The target is Veg protein from a Mollicutes bacterium, possibly a single domain of it.

Target sequence: MIESIKEKVINHLNKQVKVTSKENRNRNEIFYGNVTEIYSHVFIVSNGVETKSYSFSDILAKDIKVEFL

Starting minibinder: MKAAIARLRRDFEAFMPKVNAALAAKDPAEVSRLLERDFGANVSEIIRDLGIANEEDKAILDEILGDYHAFRRNGRKAGDKIEEEQS

A model of the two together, with the target as the first chain:
Amino acid sequence: MIESIKEKVINHLNKQVKVTSKENRNRNEIFYGNVTEIYSHVFIVSNGVETKSYSFSDILAKDIKVEFL
Amino acid sequence: MKAAIARLRRDFEAFMPKVNAALAAKDPAEVSRLLERDFGANVSEIIRDLGIANEEDKAILDEILGDYHAFRRNGRKAGDKIEEEQS
């Protein structure tokens, strides 16, 4: 399961993603950027101005949603 | 280990007690403020400026960020529960 998620992110290295993440009960945050680094537990997304990290476990927990563009 | 990664670890270790104190005080607004403003902004700046030169440094960064995301998720859920109980 997590390996399948990792494969999708790896296949999108240096390509754009849309990440929707929970801010609190009532709001989500949306971030567009390219996948620039992939580690064992997290991956890095950058739009050239901001850089954010996201965890594969958060995808599994459905705390974030990644759309591969 | 690069100094930026050591600083990130130190900052994360200082951050956790602040969130735990806000949870103990039953203050979900302070939990939300801490999770969104103080540490999250610092992580983004460090990642943006950090050059990763070797596998050992990458593994340390990966561990810190993984722990941060787990802590943030748990803190957000705990804060949401307190807020729900108070409404």

All structures and binding outcomes here are predictions, with no experimental measurement behind them.

The first variant, D62S with G66M, scores level with the starting design, which remains the template (the best design so far). Binder Asp62 hydrogen-bonds to the backbone of target Ser40, His41 and Val42. Serine keeps bonds to Ser40 and His41, while Met66 rests against His41, so gains and losses may cancel.

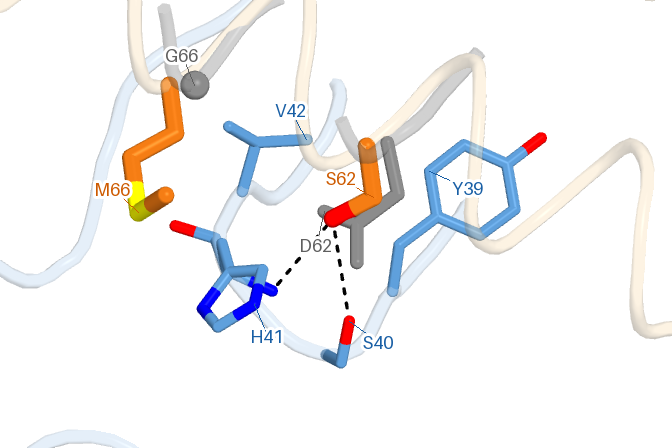
D62S and G66M beside target Tyr39 to Val42, with old side chains gray, new ones orange and target residues blue. Throughout, dashed lines are the polar contacts of just the one model drawn; the discussion ignores those that don't recur across predictions.

With G66S, H69R, R73N and E84D, the design scores far below the template and has no reliable pose. Binder His69 had hydrogen-bonded to target Ser53 and lain against Tyr54 and Ser55, while Arg73 formed a salt bridge with target Asp58. Losing these neighboring anchors is a plausible cause.

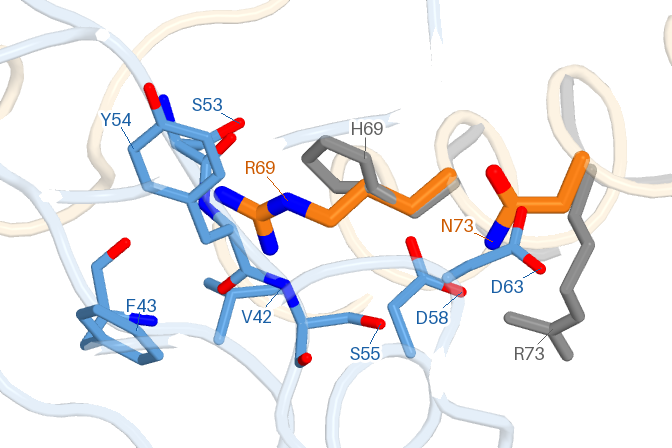
H69R and R73N near target Ser53, Ser55 and Asp58.

Combining I47L, K58I, D62H and D80N gives a much poorer predicted binder, which the model cannot place confidently. The swaps disturb binder Lys58, which leaned on target Tyr39, and Asp62, where a bulky histidine may not fit the target's Ser40 loop.

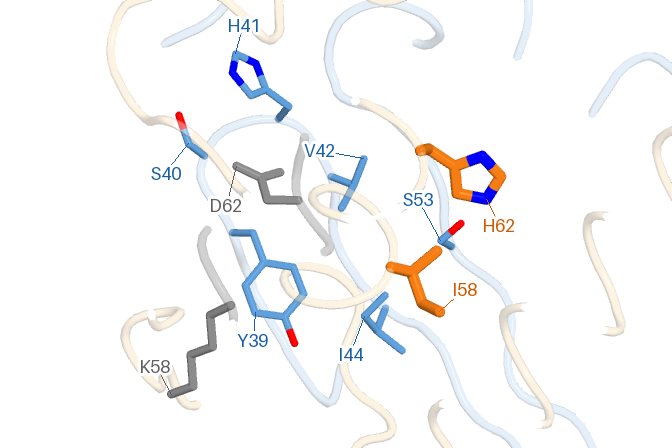
D62H and K58I near target Tyr39, Ser40 and His41.

The variant carrying E36Y, G66A, H69Q and D80Y is far less likely to bind, by the model. Binder Gln69 preserves hydrogen bonding to target Ser53 but loses the contact with Tyr54, suggesting that the histidine's flat ring matters too. The new tyrosines meet the target's Glu23 to Arg25 stretch, while binder Arg76 loses its salt bridge to target Asp63.

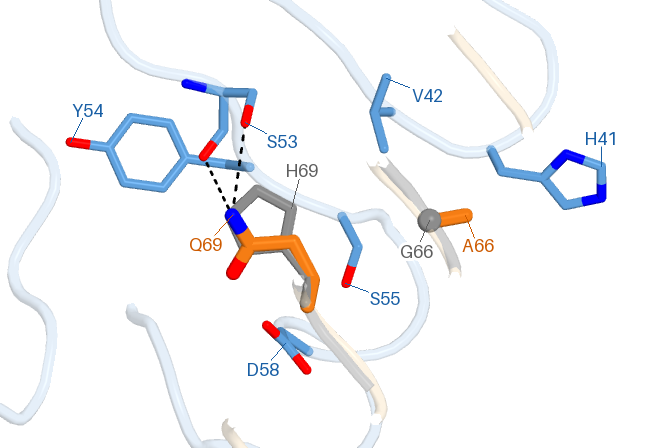
H69Q and G66A with target His41, Ser53 and Tyr54.

A3P and R48A leave the prediction about where it was, and the template stays. Neither binder position makes lasting contact with the target, before or after.

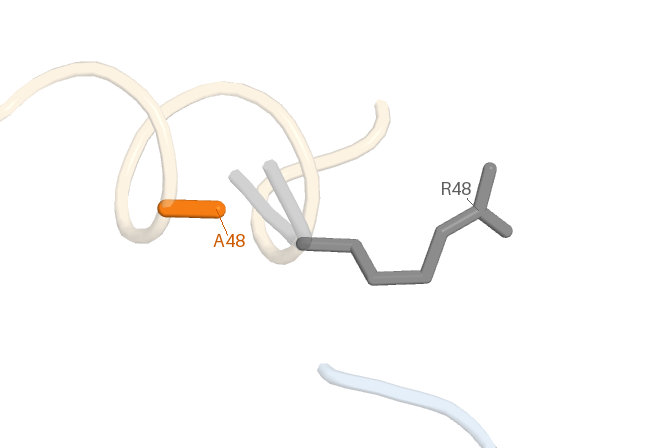
R48A, with no target residue close enough to draw.

A3P, D11S, I47L and R48A together also score on a par with the template and are not kept. Only binder position 47 meets the target: leucine still sits against Ile44 and Thr51 but leaves Ser53. Either hydrophobic side chain seems to serve.

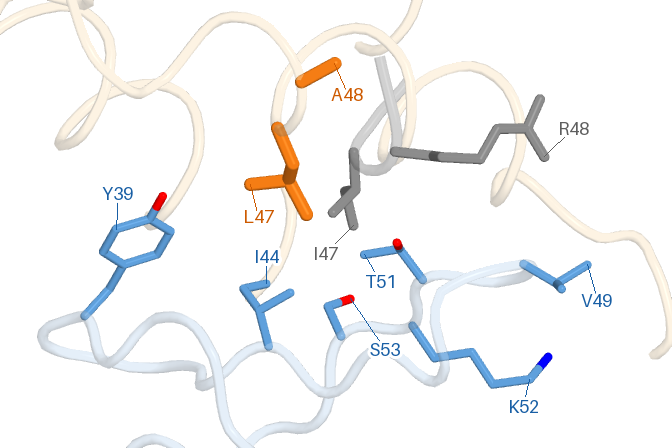
I47L and R48A near target Ile44, Thr51 and Ser53.

K77R with S87Q scores above the template and replaces it. Binder Lys77 only grazed target Asp63, whereas arginine forms a salt bridge with it and hydrogen-bonds to the backbone of target Ala61, probably thanks to its longer reach and broad guanidinium group. Binder Gln87 adds a hydrogen bond to target Arg25, so either swap may contribute.

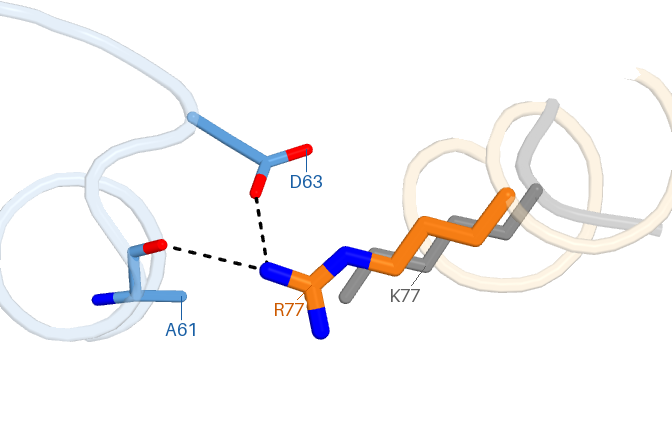
K77R with target Ala61 and Asp63.

Swapping in E36Y, L65Y, R72M and Q87M makes a far poorer predicted binder. In the current template, binder Glu36 pairs with target Arg27, Arg72 with target Glu23, and Gln87 with target Arg25. All these polar links disappear, which may explain the drop. Binder Tyr65 touches target Val42, as leucine did.

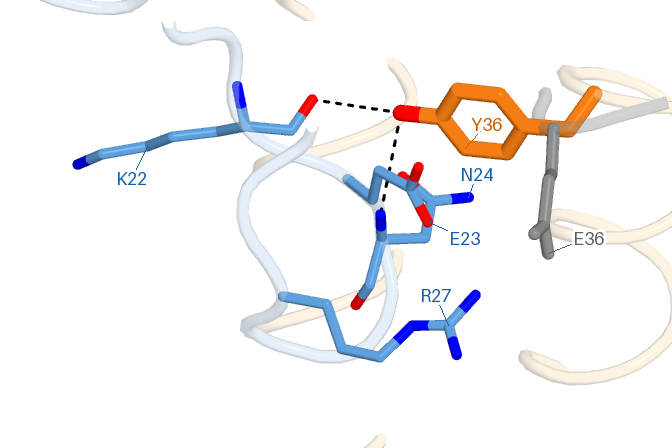
E36Y beside target Glu23, Asn24 and Arg27.

L65H, H69F, R73S and Q87R fall far below the template, with no dependable pose. Phenylalanine retains a ring at binder position 69 but cannot make histidine's hydrogen bonds to target Ser53. Serine at 73 has no charge to offer target Asp58, and histidine at 65 is a more polar partner for target Val42.

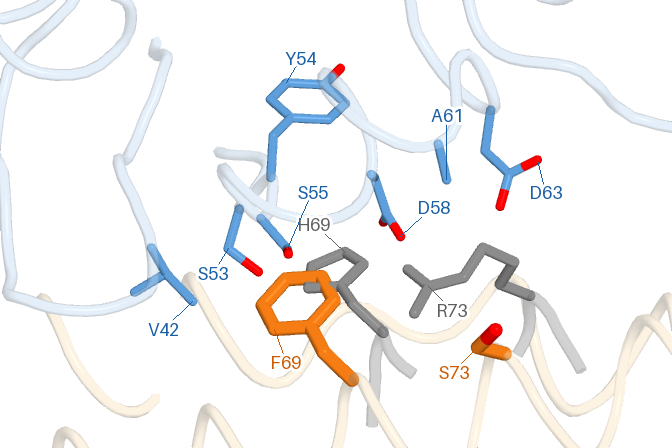
H69F and R73S near target Ser53, Tyr54 and Asp58.

By the model, V43N, R72K, R77F and E83Q make binding much less likely, and the placement becomes uncertain. Binder Phe77 cannot reproduce arginine's bonds to target Ala61 and Asp63. Asn43 also puts a polar group where a valine barely met the target, possibly unsettling the binder's own packing.

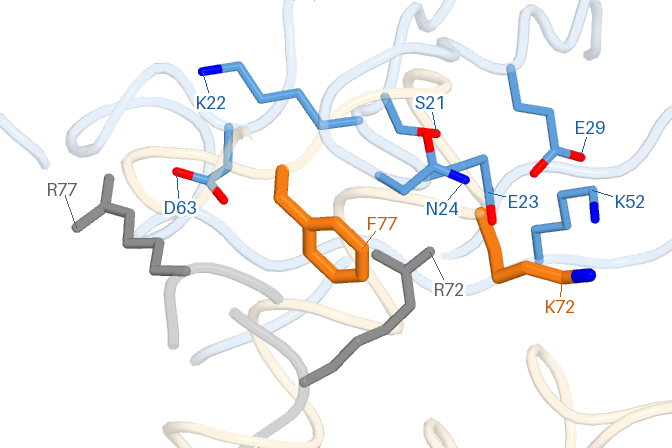
R77F and R72K near target Glu23 and Asp63.

The pair R73N and R76A scores far below the template. Binder Asn73 still hydrogen-bonds to target Asp58, but the salt bridge is gone. Ala76 gives up arginine's bridge to target Asp63 and its contacts with Lys22 and Asn24, and binder Arg77 lets go of target Ala61. This acidic patch appears to need long, positive partners.

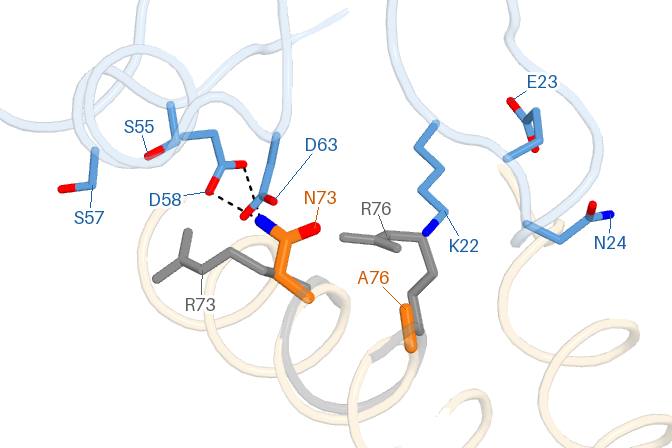
R73N and R76A with target Asn24, Asp58 and Asp63.

E36Y, L65F, E83D and E84Q yield a much poorer predicted binder. Binder Tyr36 trades the salt bridge with target Arg27 for a hydrogen bond to the Lys22 backbone, Phe65 stays on target Val42, and Asp83 gains a bridge to target Arg25. Binder Asp62 loses a hydrogen bond to target His41, but the contacts do not readily explain so large a fall.

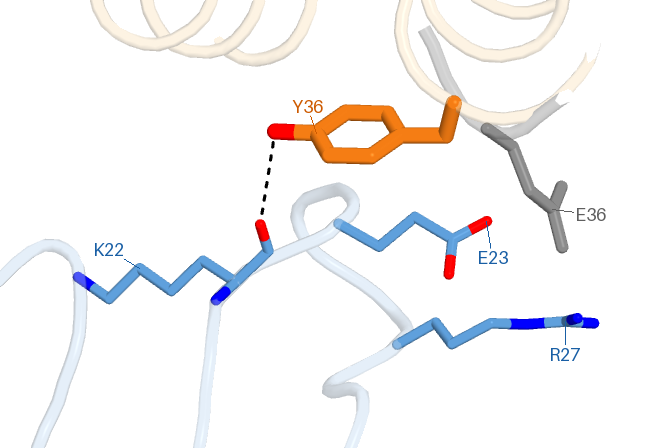
E36Y with target Lys22, Glu23 and Arg27.

A variant with L65M, H69L, D80G and E84D is far less likely to bind, by the model, and finds no convincing pose. Binder Leu69 has no polar group for target Ser53. Gly80 removes the aspartate that hydrogen-bonded to the backbone of target Arg25, and may also loosen the binder's helix.

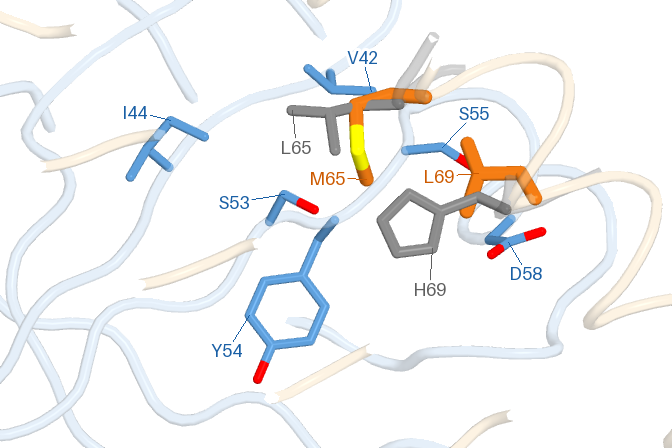
H69L and L65M near target Val42, Ser53 and Tyr54.

E36A, G66M, R76Y and E83P score below the template. Binder Ala36 loses target Arg27, and Tyr76 lies against target Glu23 and Asn24 without a charge for Asp63. Binder Arg73 picks up a bridge to Asp63, perhaps compensating in part, while Pro83 may disrupt its helix.

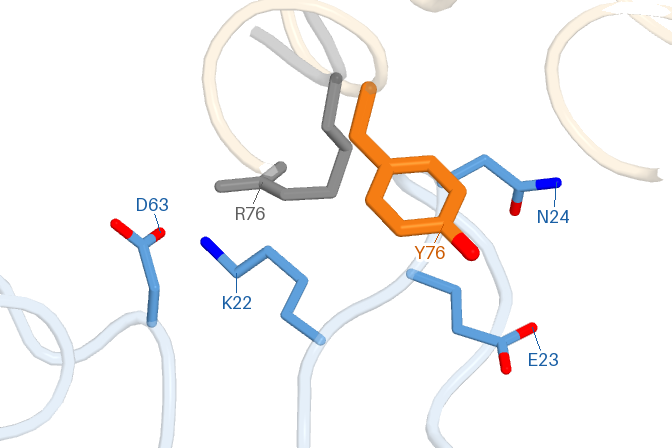
R76Y with target Glu23, Asn24 and Asp63.

E36R, N42A, I47L and A70E make a better predicted binder, which becomes the template. Binder Arg36 gives up the bridge to target Arg27 and lies against Glu23, whose negative charge may suit it, although no salt bridge appears. Leu47 stays on target Ile44, and binder positions 42 and 70 make no steady contact. The contacts leave the source of the gain unclear.

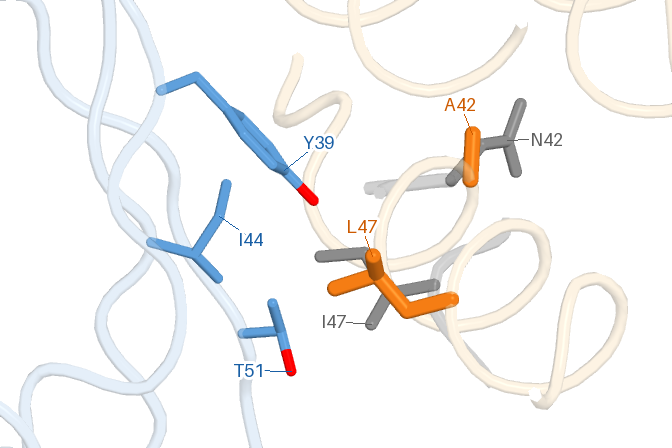
I47L and N42A near target Tyr39, Ile44 and Thr51.

With L61F, R73K, E83T and Q87N, the design scores far below the template and lacks a trustworthy pose. Lysine keeps the charge at binder position 73 but may not match arginine's fit against target Asp58 and Asp63. Thr83 also removes the salt bridge that this template's Glu83 makes with target Arg25.

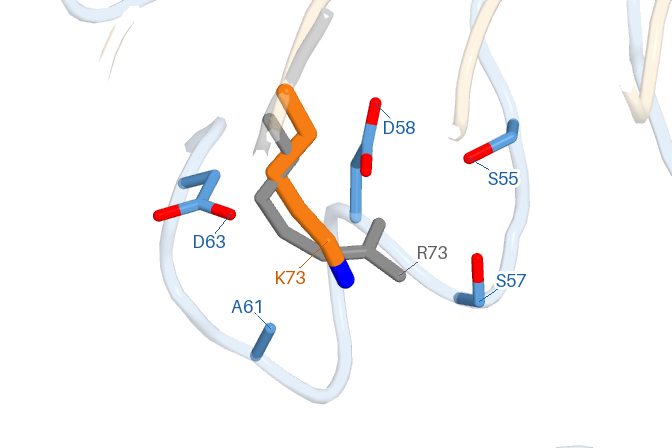
R73K near target Asp58, Ala61 and Asp63.

R36E, A42N, L47I and R77K, all returns to starting residues, give a poorer predicted binder. Binder Glu36 again sits near the like charge of target Glu23, and Lys77 loses the bonds to target Ala61 and Asp63. Ile47 regains target Thr51 and Ser53, apparently without making up the difference.

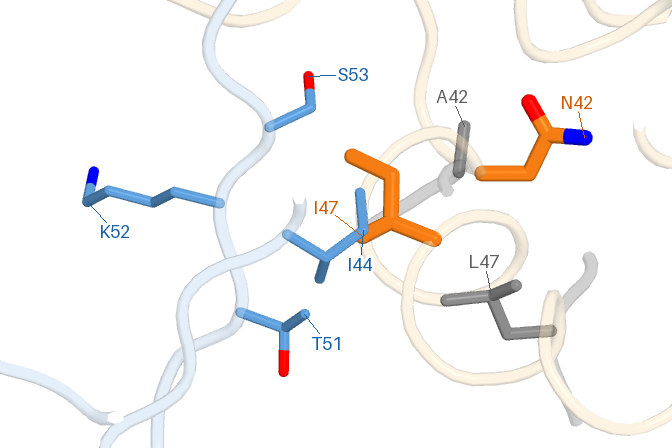
L47I and A42N near target Ile44, Thr51 and Ser53.

The best design overall carries E36R, N42A, I47L, A70E, K77R and S87Q. It scores far above the start, with a confidently predicted interface.

Final sequence: MKAAIARLRRDFEAFMPKVNAALAAKDPAEVSRLLRRDFGAAVSEILRDLGIANEEDKAILDEILGDYHEFRRNGRRAGDKIEEEQQ

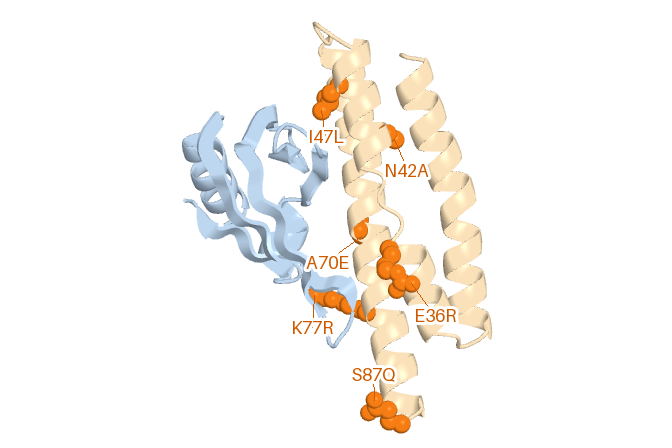
The final complex, with the target pale blue, the binder pale orange and changed side chains as orange spheres.

The predictions favor a binder whose fourth helix carries most of the interface, though grouped swaps make each position's role an inference. Arginines at binder positions 73, 76 and 77 meet the target's acidic Asp58 and Asp63. His69 offers both a ring and hydrogen bonding to the target's Ser53 to Ser55 strand. Position 62 suits a small polar residue, aspartate or perhaps serine, against the target's Ser40 loop, with binder Lys58 on target Tyr39.

Around this core, the model favors leucine at binder position 65 for target Val42, and leucine or isoleucine at 47 for target Ile44. Binder Asp80 and Glu83 meet target Arg25, binder Asp38 pairs with target Lys52, and arginine at 36 lies beside target Glu23.

The predictions argue against replacing binder His69, Arg73 or Leu65, or putting tyrosine at 36, since every variant that does so scores far below its template. Uncharged residues at 76 or 77 also appear only in poorer predicted binders.